# Shaping a nanobody against a PrcB family protein

A binding site built largely from β-strands poses a chemical problem: it mixes greasy side chains, charged groups and backbone atoms that need hydrogen-bond partners, and a binder must suit them all at once. The target here was a protease complex subunit PrcB family protein from Thermoactinomycetaceae, and the binder was a 125-residue nanobody. All structures and outcomes were computed rather than measured, so read every effect on binding as a prediction.

Target sequence: MSSQRQRSFEPKFRIISLKEQKKLPLSVTEWVHERKTVRGVSEYRRNKYSYLMISLGSRPNPGYRLELVKVETGRKETAVFVEEKFPLPGRMYPQVVVYPYLLAEVRGPVQVCLIRPDQSVVPFS

Starting nanobody: QVQLQESGGGLVQAGGSLRLSCAASGGTSRIAIMGWFRQAPGKEREFVAASLVFLDSTYYADSVRGRFTISRDNAKNTVYLEMNSLKPEDTAVYYCAAFPRNRGDSSDNGRSEFWGQGTQVTVSS

Folding the sequences together gives this model.
């Protein structure tokens, strides 16, 4: 048994895959379902960590997507960079409302940053 | 309220260099991102570079990447833009901008960005 591997590294930010999300407590999955409809950053606090959701809110078709670009961890805070992807020109999409989001487990303060199409970087809101 | 003061603009020949400075005062502990934008006559304001206050992360527009460097002196609450290999296309008024941290659930906070007065950069051919 290597306790070094277990003890040494707890990531400050970890994406929770859709597969893993199916195994989360009902209270968390109900919170995700409710909050994904509202654009912004939401936090569900736990004792040692939080669930963090980054949501675009309601978008008119599946061509709208939220993507993680990178995560940079500092001593005091973590910066999380996301991009909104838009429907590709000339491609057809079903007319189905979507709620693109990312869910993560976080430890410590996080600043979520949006990279805009003009390449500017601003706080996500 | 955060106040931003730019300096360092001027006239320079193509291929030359300039260093812009932006000193921030008043409530600066709430700033998450500082950066530079520019506006040429008759054009829309465009992004140049951004720096996160609590990390060494930097972002650049494609048109300036490799030629411009943003940096920060946290002791002075000042950001810099080192501009090298200047081209006539870089001629513009350069504006410093500061973006406060996300407030989470606060809908009453209307403060999303702060701007300096601008400094003129003119690159002659």
């Amino acid at each position: 048994m290597s306790s070094q591997r277990q003890r040494s590294f707890e990531p400050k930010f970890r994406i929770i895959s859709l597969k893993e999300q199916k195994k989360l407590p009902l209270s968390v999955t109900e919170w995700v379902h409710e909050r994904k409809t509202v654009r912004g950053v939401s936090e569900y606090r736990r004792n040692k960590y939080s669930y963090l959701m980054i949501s675009l809110g309601s978008r008119p078709n599946p061509g709208y997507r939220l993507e993680l670009v990178k995560v940079e961890t500092g001593r005091k805070e973590t910066a999380v960079f996301v991009e909104e992807k838009f429907p590709l020109p000339g491609r057809m999409y079903p007319q189905v409302v979507v709620y693109p989001y990312l869910l993560a487990e976080v430890r410590g303060p996080v600043q979520v940053c949006l990279i805009r199409p003009d390449q500017s970087v601003v706080p996500f809101s | 309220q955060v106040q931003l003061q730019e300096s360092g603009g001027g006239l320079v020949q193509a291929g030359g260099s300039l260093r812009l400075s932006c000193a921030a005062s008043g409530g600066t502990s709430r700033i998450a991102i500082m950066g530079w934008f520019r506006q040429a006559p008759g054009k829309e304001r465009e992004f140049v570079a951004a720096s996160l206050v609590f990390l060494d992360s930097t972002y650049y527009a494609d048109s300036v990447r490799g030629r411009f460097t943003i940096s920060r002196d946290n002791a002075k609450n000042t950001v810099y833009l080192e501009m090298n290999s200047l081209k006539p296309e870089d001629t513009a008024v350069y504006y410093c901008a500061a973006f406060p941290r996300n407030r989470g659930d606060s809908s009453d906070n209307g403060r999303s960005e702060f701007w300096g007065q601008g400094t003129q950069v003119t690159v002659s051919s």

Residues are numbered sequentially along each chain, without an antibody numbering scheme. Each trial made one swap in the nanobody and compared it with the reference, the best design up to that point.

## 1. Ser57 to Asn

Ser57, in CDR2, hydrogen-bonded to the target's Glu72. Under the swap to Asn, predicted affinity fell sharply. Asn only grazed the target's Glu72 and Phe81, and the binder's Tyr59 lost its packing against target Lys70. The longer side chain probably could not reproduce the small hydroxyl's bonding geometry.

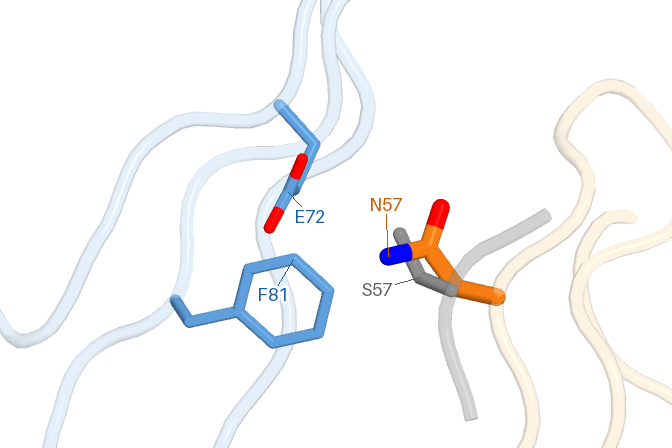
Ser57 to Asn beside target Glu72 and Phe81, with the old side chain gray, the new one orange and target residues blue. Here and below, any dashes link polar atoms that lie close in one sampled model; only those that persist from model to model count as bonds in the text.

## 2. Gly104 to Lys

Gly104, in CDR3, had no steady contact with the target. With Lys there, the binder was predicted to bind more tightly, and this design became the reference. Lys lay against target Glu43, while the neighboring Asp105 gained a salt bridge to target Arg35, a backbone hydrogen bond with Val41 and contact with Ser42. A positive side chain near a glutamate may have helped settle the loop along this strand.

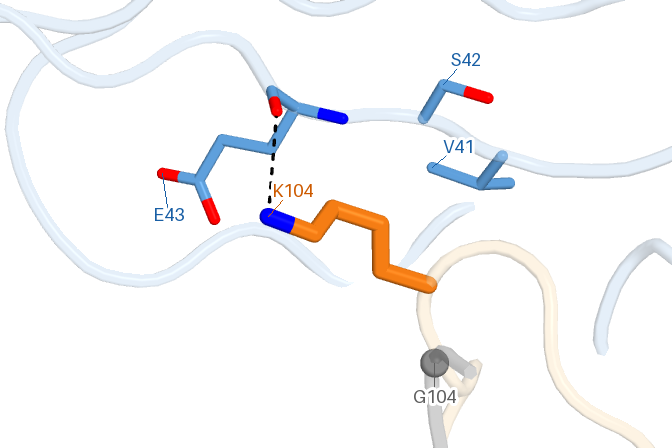
Gly104 to Lys with target Val41, Ser42 and Glu43.

## 3. Ser107 to Asp

Ser107, further along CDR3, also lacked a lasting target contact. The model suggested that Asp left affinity about where it was, so the reference stayed. Asp found no partner either. The binder's Asn102 and Asp105 lost some contacts, with no evident cost.

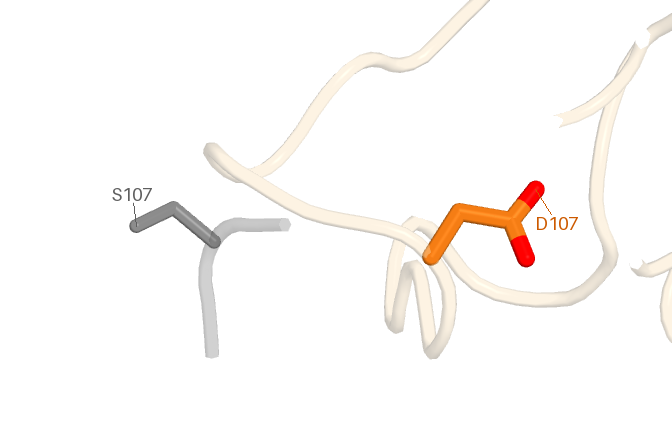
Ser107 to Asp, with the old binder laid onto the new pose and no target residue close enough to draw.

## 4. Pro100 to Val

Pro100, in CDR3, just brushed target Pro123. Under this swap, computed affinity hardly moved, and Pro was kept. Val made the same glancing contact, suggesting that the proline ring was not essential. The binder's Lys104 and Asp105 lost contacts along the Val41 to Glu43 strand, so the contacts alone did not explain the tie.

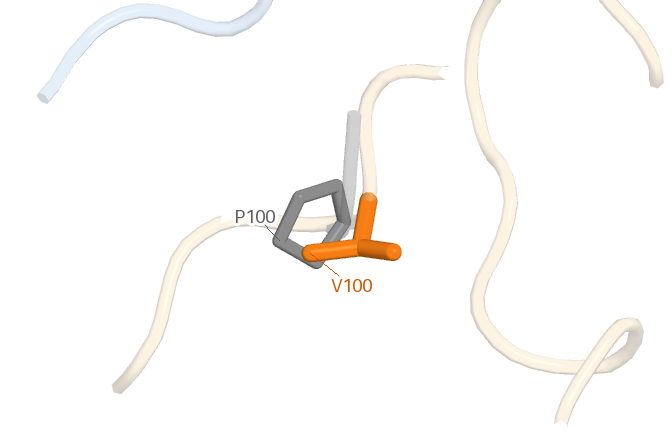
Pro100 to Val, with no target residue near enough to be shown.

## 5. Asp105 to Asn

Asp105, in CDR3, formed a salt bridge with target Arg35, paired backbones with Val41 and rested against Ser42. With Asn, the modeled binder held the target more tightly, and the swap joined Lys104 in the reference.

Asn gave up the salt bridge, kept the Val41 pairing and hydrogen-bonded to the backbone of Glu43. The binder's Lys104 also gained a bond to the backbone of target Val110. An amide can donate hydrogen bonds, which a carboxylate cannot, and shedding a negative charge near Glu43 may also have helped.

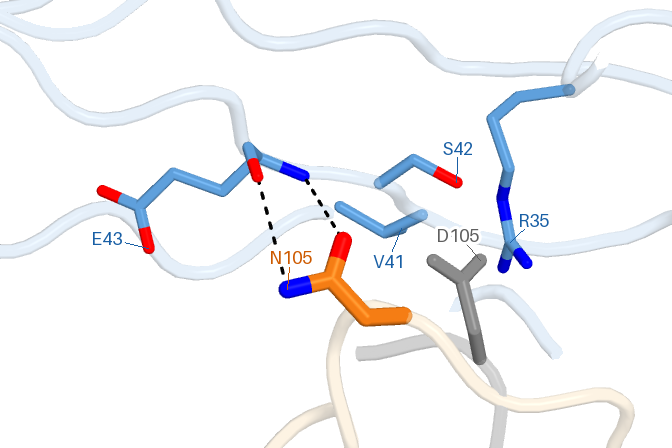
Asp105 to Asn with target Arg35, Val41, Ser42 and Glu43.

## 6. Ile33 to Tyr

Ile33, in CDR1, nestled against the target's Val121, Val122 and Pro123. The model suggested that Tyr left affinity far lower than before. Tyr kept those partners and added a hydrogen bond to the Val121 backbone. New contacts appeared elsewhere too, but the binder's Ala32, Tyr59 and Asp62 each lost one. The bulky ring probably shifted the fit across the interface.

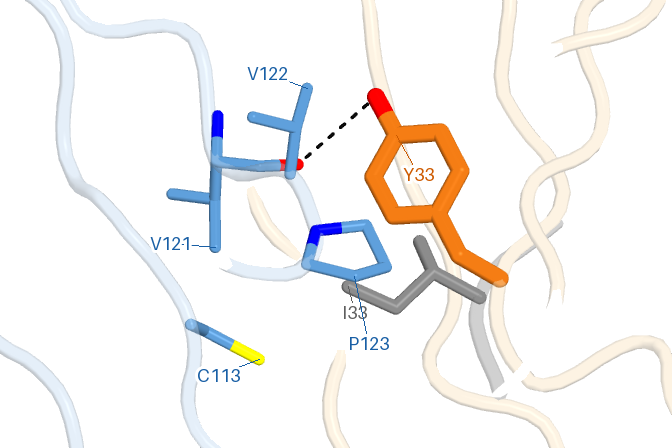
Ile33 to Tyr with target Cys113, Val121, Val122 and Pro123.

## 7. Ile33 to Leu

Leu, an isomer of Ile, was tried against the same Val121 to Pro123 patch. Under this swap, predicted affinity moved downward. Leu reached only Val121, and the binder's framework residue Phe37 lost contact with target Ser120. Since size and greasiness were unchanged, the position of the branch probably mattered.

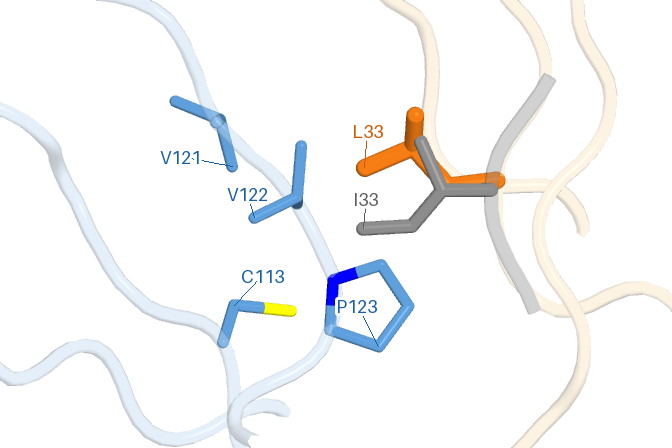
Ile33 to Leu with target Cys113, Val121, Val122 and Pro123.

## 8. Phe99 to Tyr

Phe99, in CDR3, lay against target Val122 and Pro123. With Tyr, the binder was expected to bind about as tightly, and Phe stayed. Tyr kept the same partners, so the ring apparently did the work while the hydroxyl was merely tolerated.

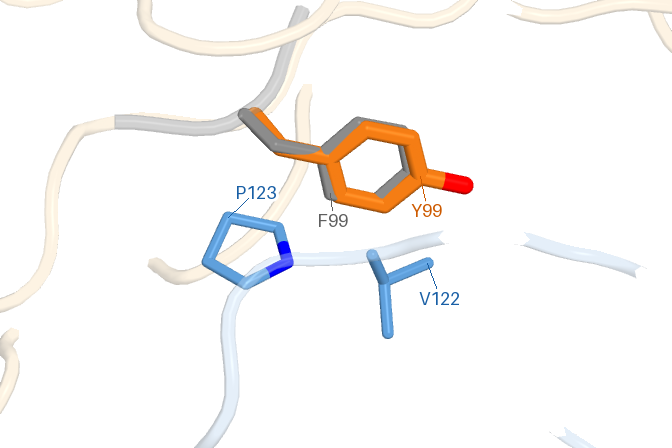
Phe99 to Tyr with target Val122 and Pro123.

## 9. Arg101 to Asn

Arg101, in CDR3, formed a salt bridge with target Glu77. The model suggested that Asn left affinity much lower. The binder could no longer be placed reliably, so no new contacts could be read. A short, neutral amide presumably could not replace arginine's reach and charge.

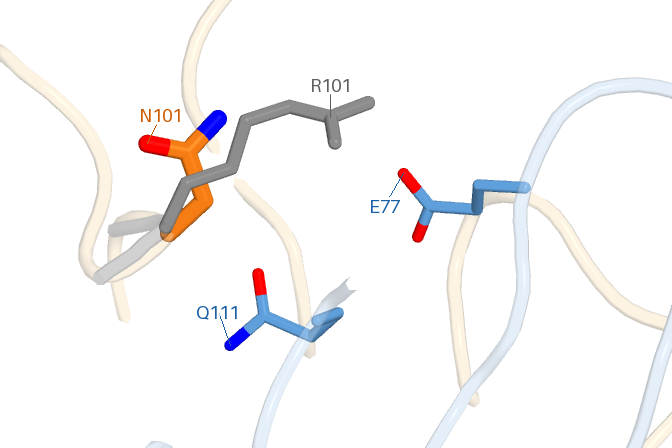
Arg101 to Asn with target Glu77 and Gln111.

## 10. Arg101 to Leu

Hydrophobic Leu next replaced the arginine that paired with target Glu77. Under this swap, computed affinity dropped steeply. The binding pose was again uncertain. Leu could mimic part of arginine's greasy stem, but it offered the carboxylate nothing, which may explain the loss.

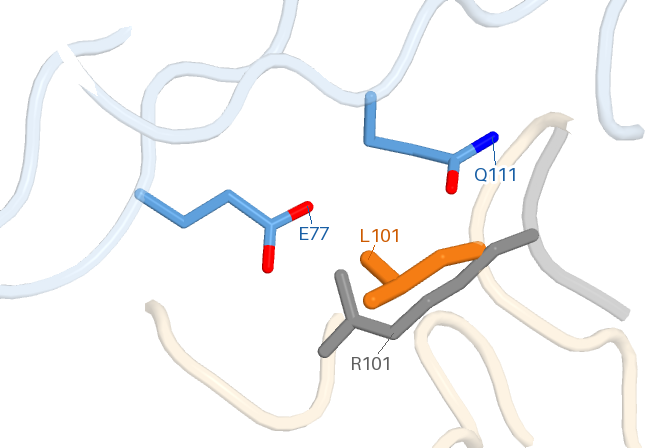
Arg101 to Leu with target Glu77 and Gln111.

## 11. Leu52 to Tyr

The binder's Leu52, in CDR2, leaned on target Phe81. With Tyr, the binder was predicted to bind far less tightly. Tyr hydrogen-bonded to target Glu77 and touched Ala79, Gln111 and Cys113, but no longer met Phe81. The new contacts did not explain the drop, although the ring may have been too large for the space leucine filled.

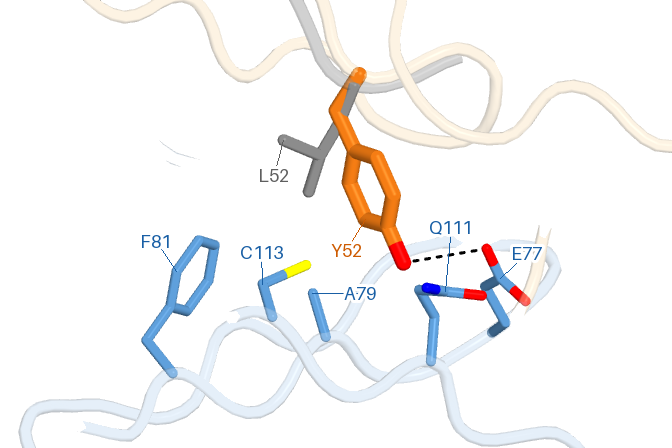
Leu52 to Tyr with target Glu77, Ala79, Phe81, Gln111 and Cys113.

## 12. Lys104 to Glu

Lys104 now touched the target's Val41, Glu43 and Leu52 and hydrogen-bonded to the backbone of its Val110. The model suggested that Glu left affinity far below the reference. Glu sat close to the like charge of Glu43, the binder's Asn105 lost its bonds to that strand, and its Asn102 left target Val112. Repulsion probably pushed the loop away, consistent with the earlier gain from Lys.

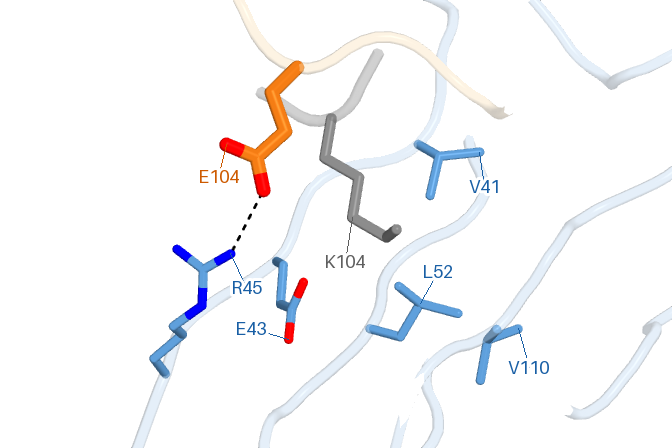
Lys104 to Glu with target Val41, Glu43, Arg45, Leu52 and Val110.

## 13. Asp108 to Ser

Asp108, in CDR3, had no regular partner on the target. Under the swap to Ser, predicted affinity stayed about level, and Asp was retained. Ser made no steady contact either, so this charge probably lay outside the working interface.

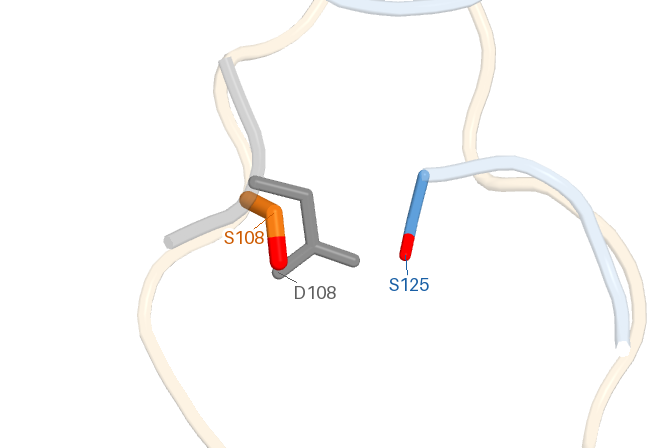
Asp108 to Ser with target Ser125.

## 14. Ile33 to Met

Flexible, unbranched Met was tried where Ile33 met target Val121, Val122 and Pro123. With Met, the modeled binder bound much less tightly. Met kept those contacts, though the binder's Phe37 again lost target Ser120. Taken with Tyr and Leu, this suggested a preference for isoleucine's compact, β-branched shape.

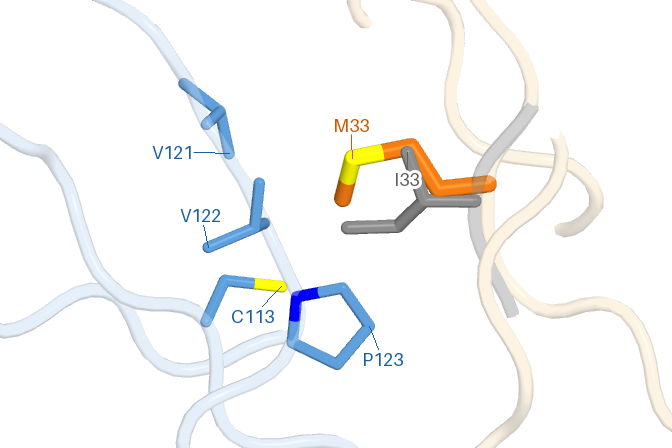
Ile33 to Met with target Cys113, Val121, Val122 and Pro123.

## 15. Tyr59 to Trp

Tyr59, in CDR2, hydrogen-bonded to target Lys70 and Glu72 and lay against Lys70, Phe81 and Val121. The model suggested that Trp left affinity higher than before, and this design became the reference.

Trp lost the hydrogen bonds but kept the packing and extended it to target Ile115. Meanwhile, the binder's Lys104 traded its Val110 bond for a salt bridge with Glu43. Covering more greasy surface probably outweighed the lost polar contacts.

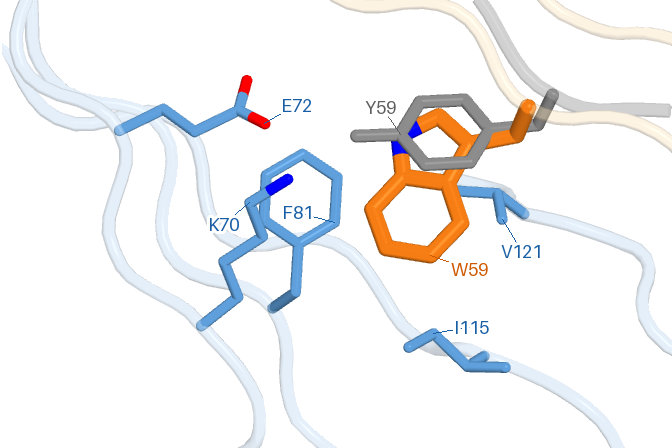
Tyr59 to Trp with target Lys70, Glu72, Phe81, Ile115 and Val121.

## 16. Leu55 to Tyr

Leu55, in CDR2, rested against target Glu77 and Ala79. Under the swap to Tyr, computed affinity fell a long way. The model found no dependable pose, so crowding by the larger ring was only a possible explanation.

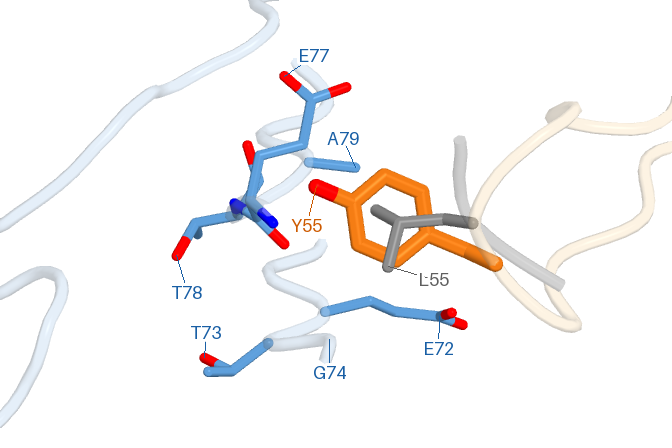
Leu55 to Tyr with target Glu72, Gly74, Glu77 and Ala79 among the residues drawn.

## 17. Ser57 to Asp

Ser57 still hydrogen-bonded to target Glu72. With Asp, the binder was predicted to bind much more weakly. Asp gained a salt bridge to target Lys70 but pressed against Phe81 and the like-charged Glu72. The binder's Lys104 also reverted from the Glu43 salt bridge to the Val110 bond. Because neutral Asn had fared badly too, repulsion was probably only part of the cost, alongside losing the small hydroxyl.

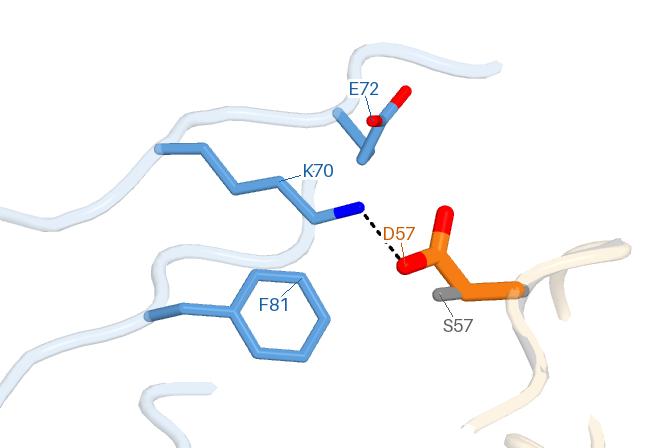
Ser57 to Asp with target Lys70, Glu72 and Phe81.

## 18. Arg101 to Pro

Pro replaced Arg101, the salt-bridge partner of target Glu77. The model suggested that this left affinity far lower. Pro made only faint contact with target Gln111, and the binder's Phe37 lost Ser120. Proline may have strained the loop, but the missing salt bridge was the likelier cause, since Asn and Leu also lacked that charge.

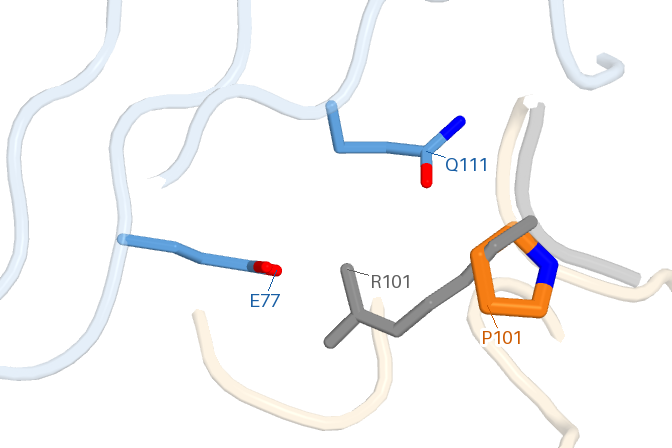
Arg101 to Pro with target Glu77 and Gln111.

## The resulting design

The best design came from trial 15 and carried Gly104 to Lys, Asp105 to Asn and Tyr59 to Trp. It was predicted to bind far better than the starting nanobody, with a confidently modeled interface.

Final nanobody: QVQLQESGGGLVQAGGSLRLSCAASGGTSRIAIMGWFRQAPGKEREFVAASLVFLDSTWYADSVRGRFTISRDNAKNTVYLEMNSLKPEDTAVYYCAAFPRNRKNSSDNGRSEFWGQGTQVTVSS

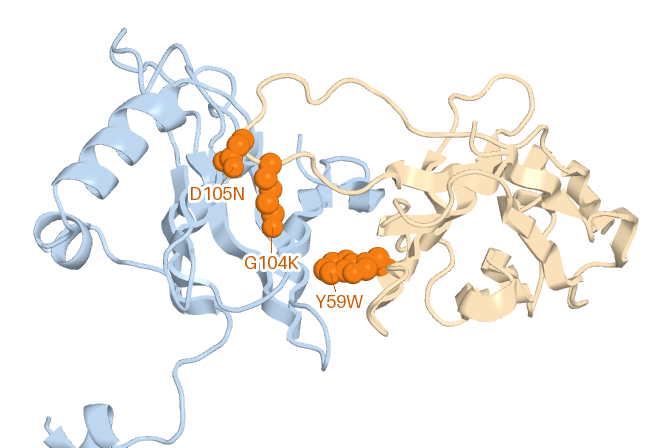
The whole final complex, with the target pale blue, the binder pale orange and the changed side chains as orange spheres.

## What this target wants

The predictions favored close-fitting hydrophobic side chains: β-branched Ile33 and an aromatic ring at binder position 99 against the target's Val121 to Pro123 stretch, and broad Trp59 over its Phe81, Ile115 and Val121. At binder positions 52 and 55, they preferred Leu to Tyr. The binder's Ala32, Phe37, Phe47, Phe54, Asp62 and Asn102 also contacted the target but were never varied.

Among polar groups, the predictions favored positive Arg101 and Lys104 opposite target Glu77 and Glu43, small Ser57 beside Glu72, and neutral Asn105 along the Val41 to Glu43 backbone. Binder positions 100, 107 and 108 tolerated the swaps tried. The changes to avoid were removing the charge at 101, placing acids beside the target's glutamates, and reshaping snug side chains, even when doing so added a hydrogen bond or salt bridge.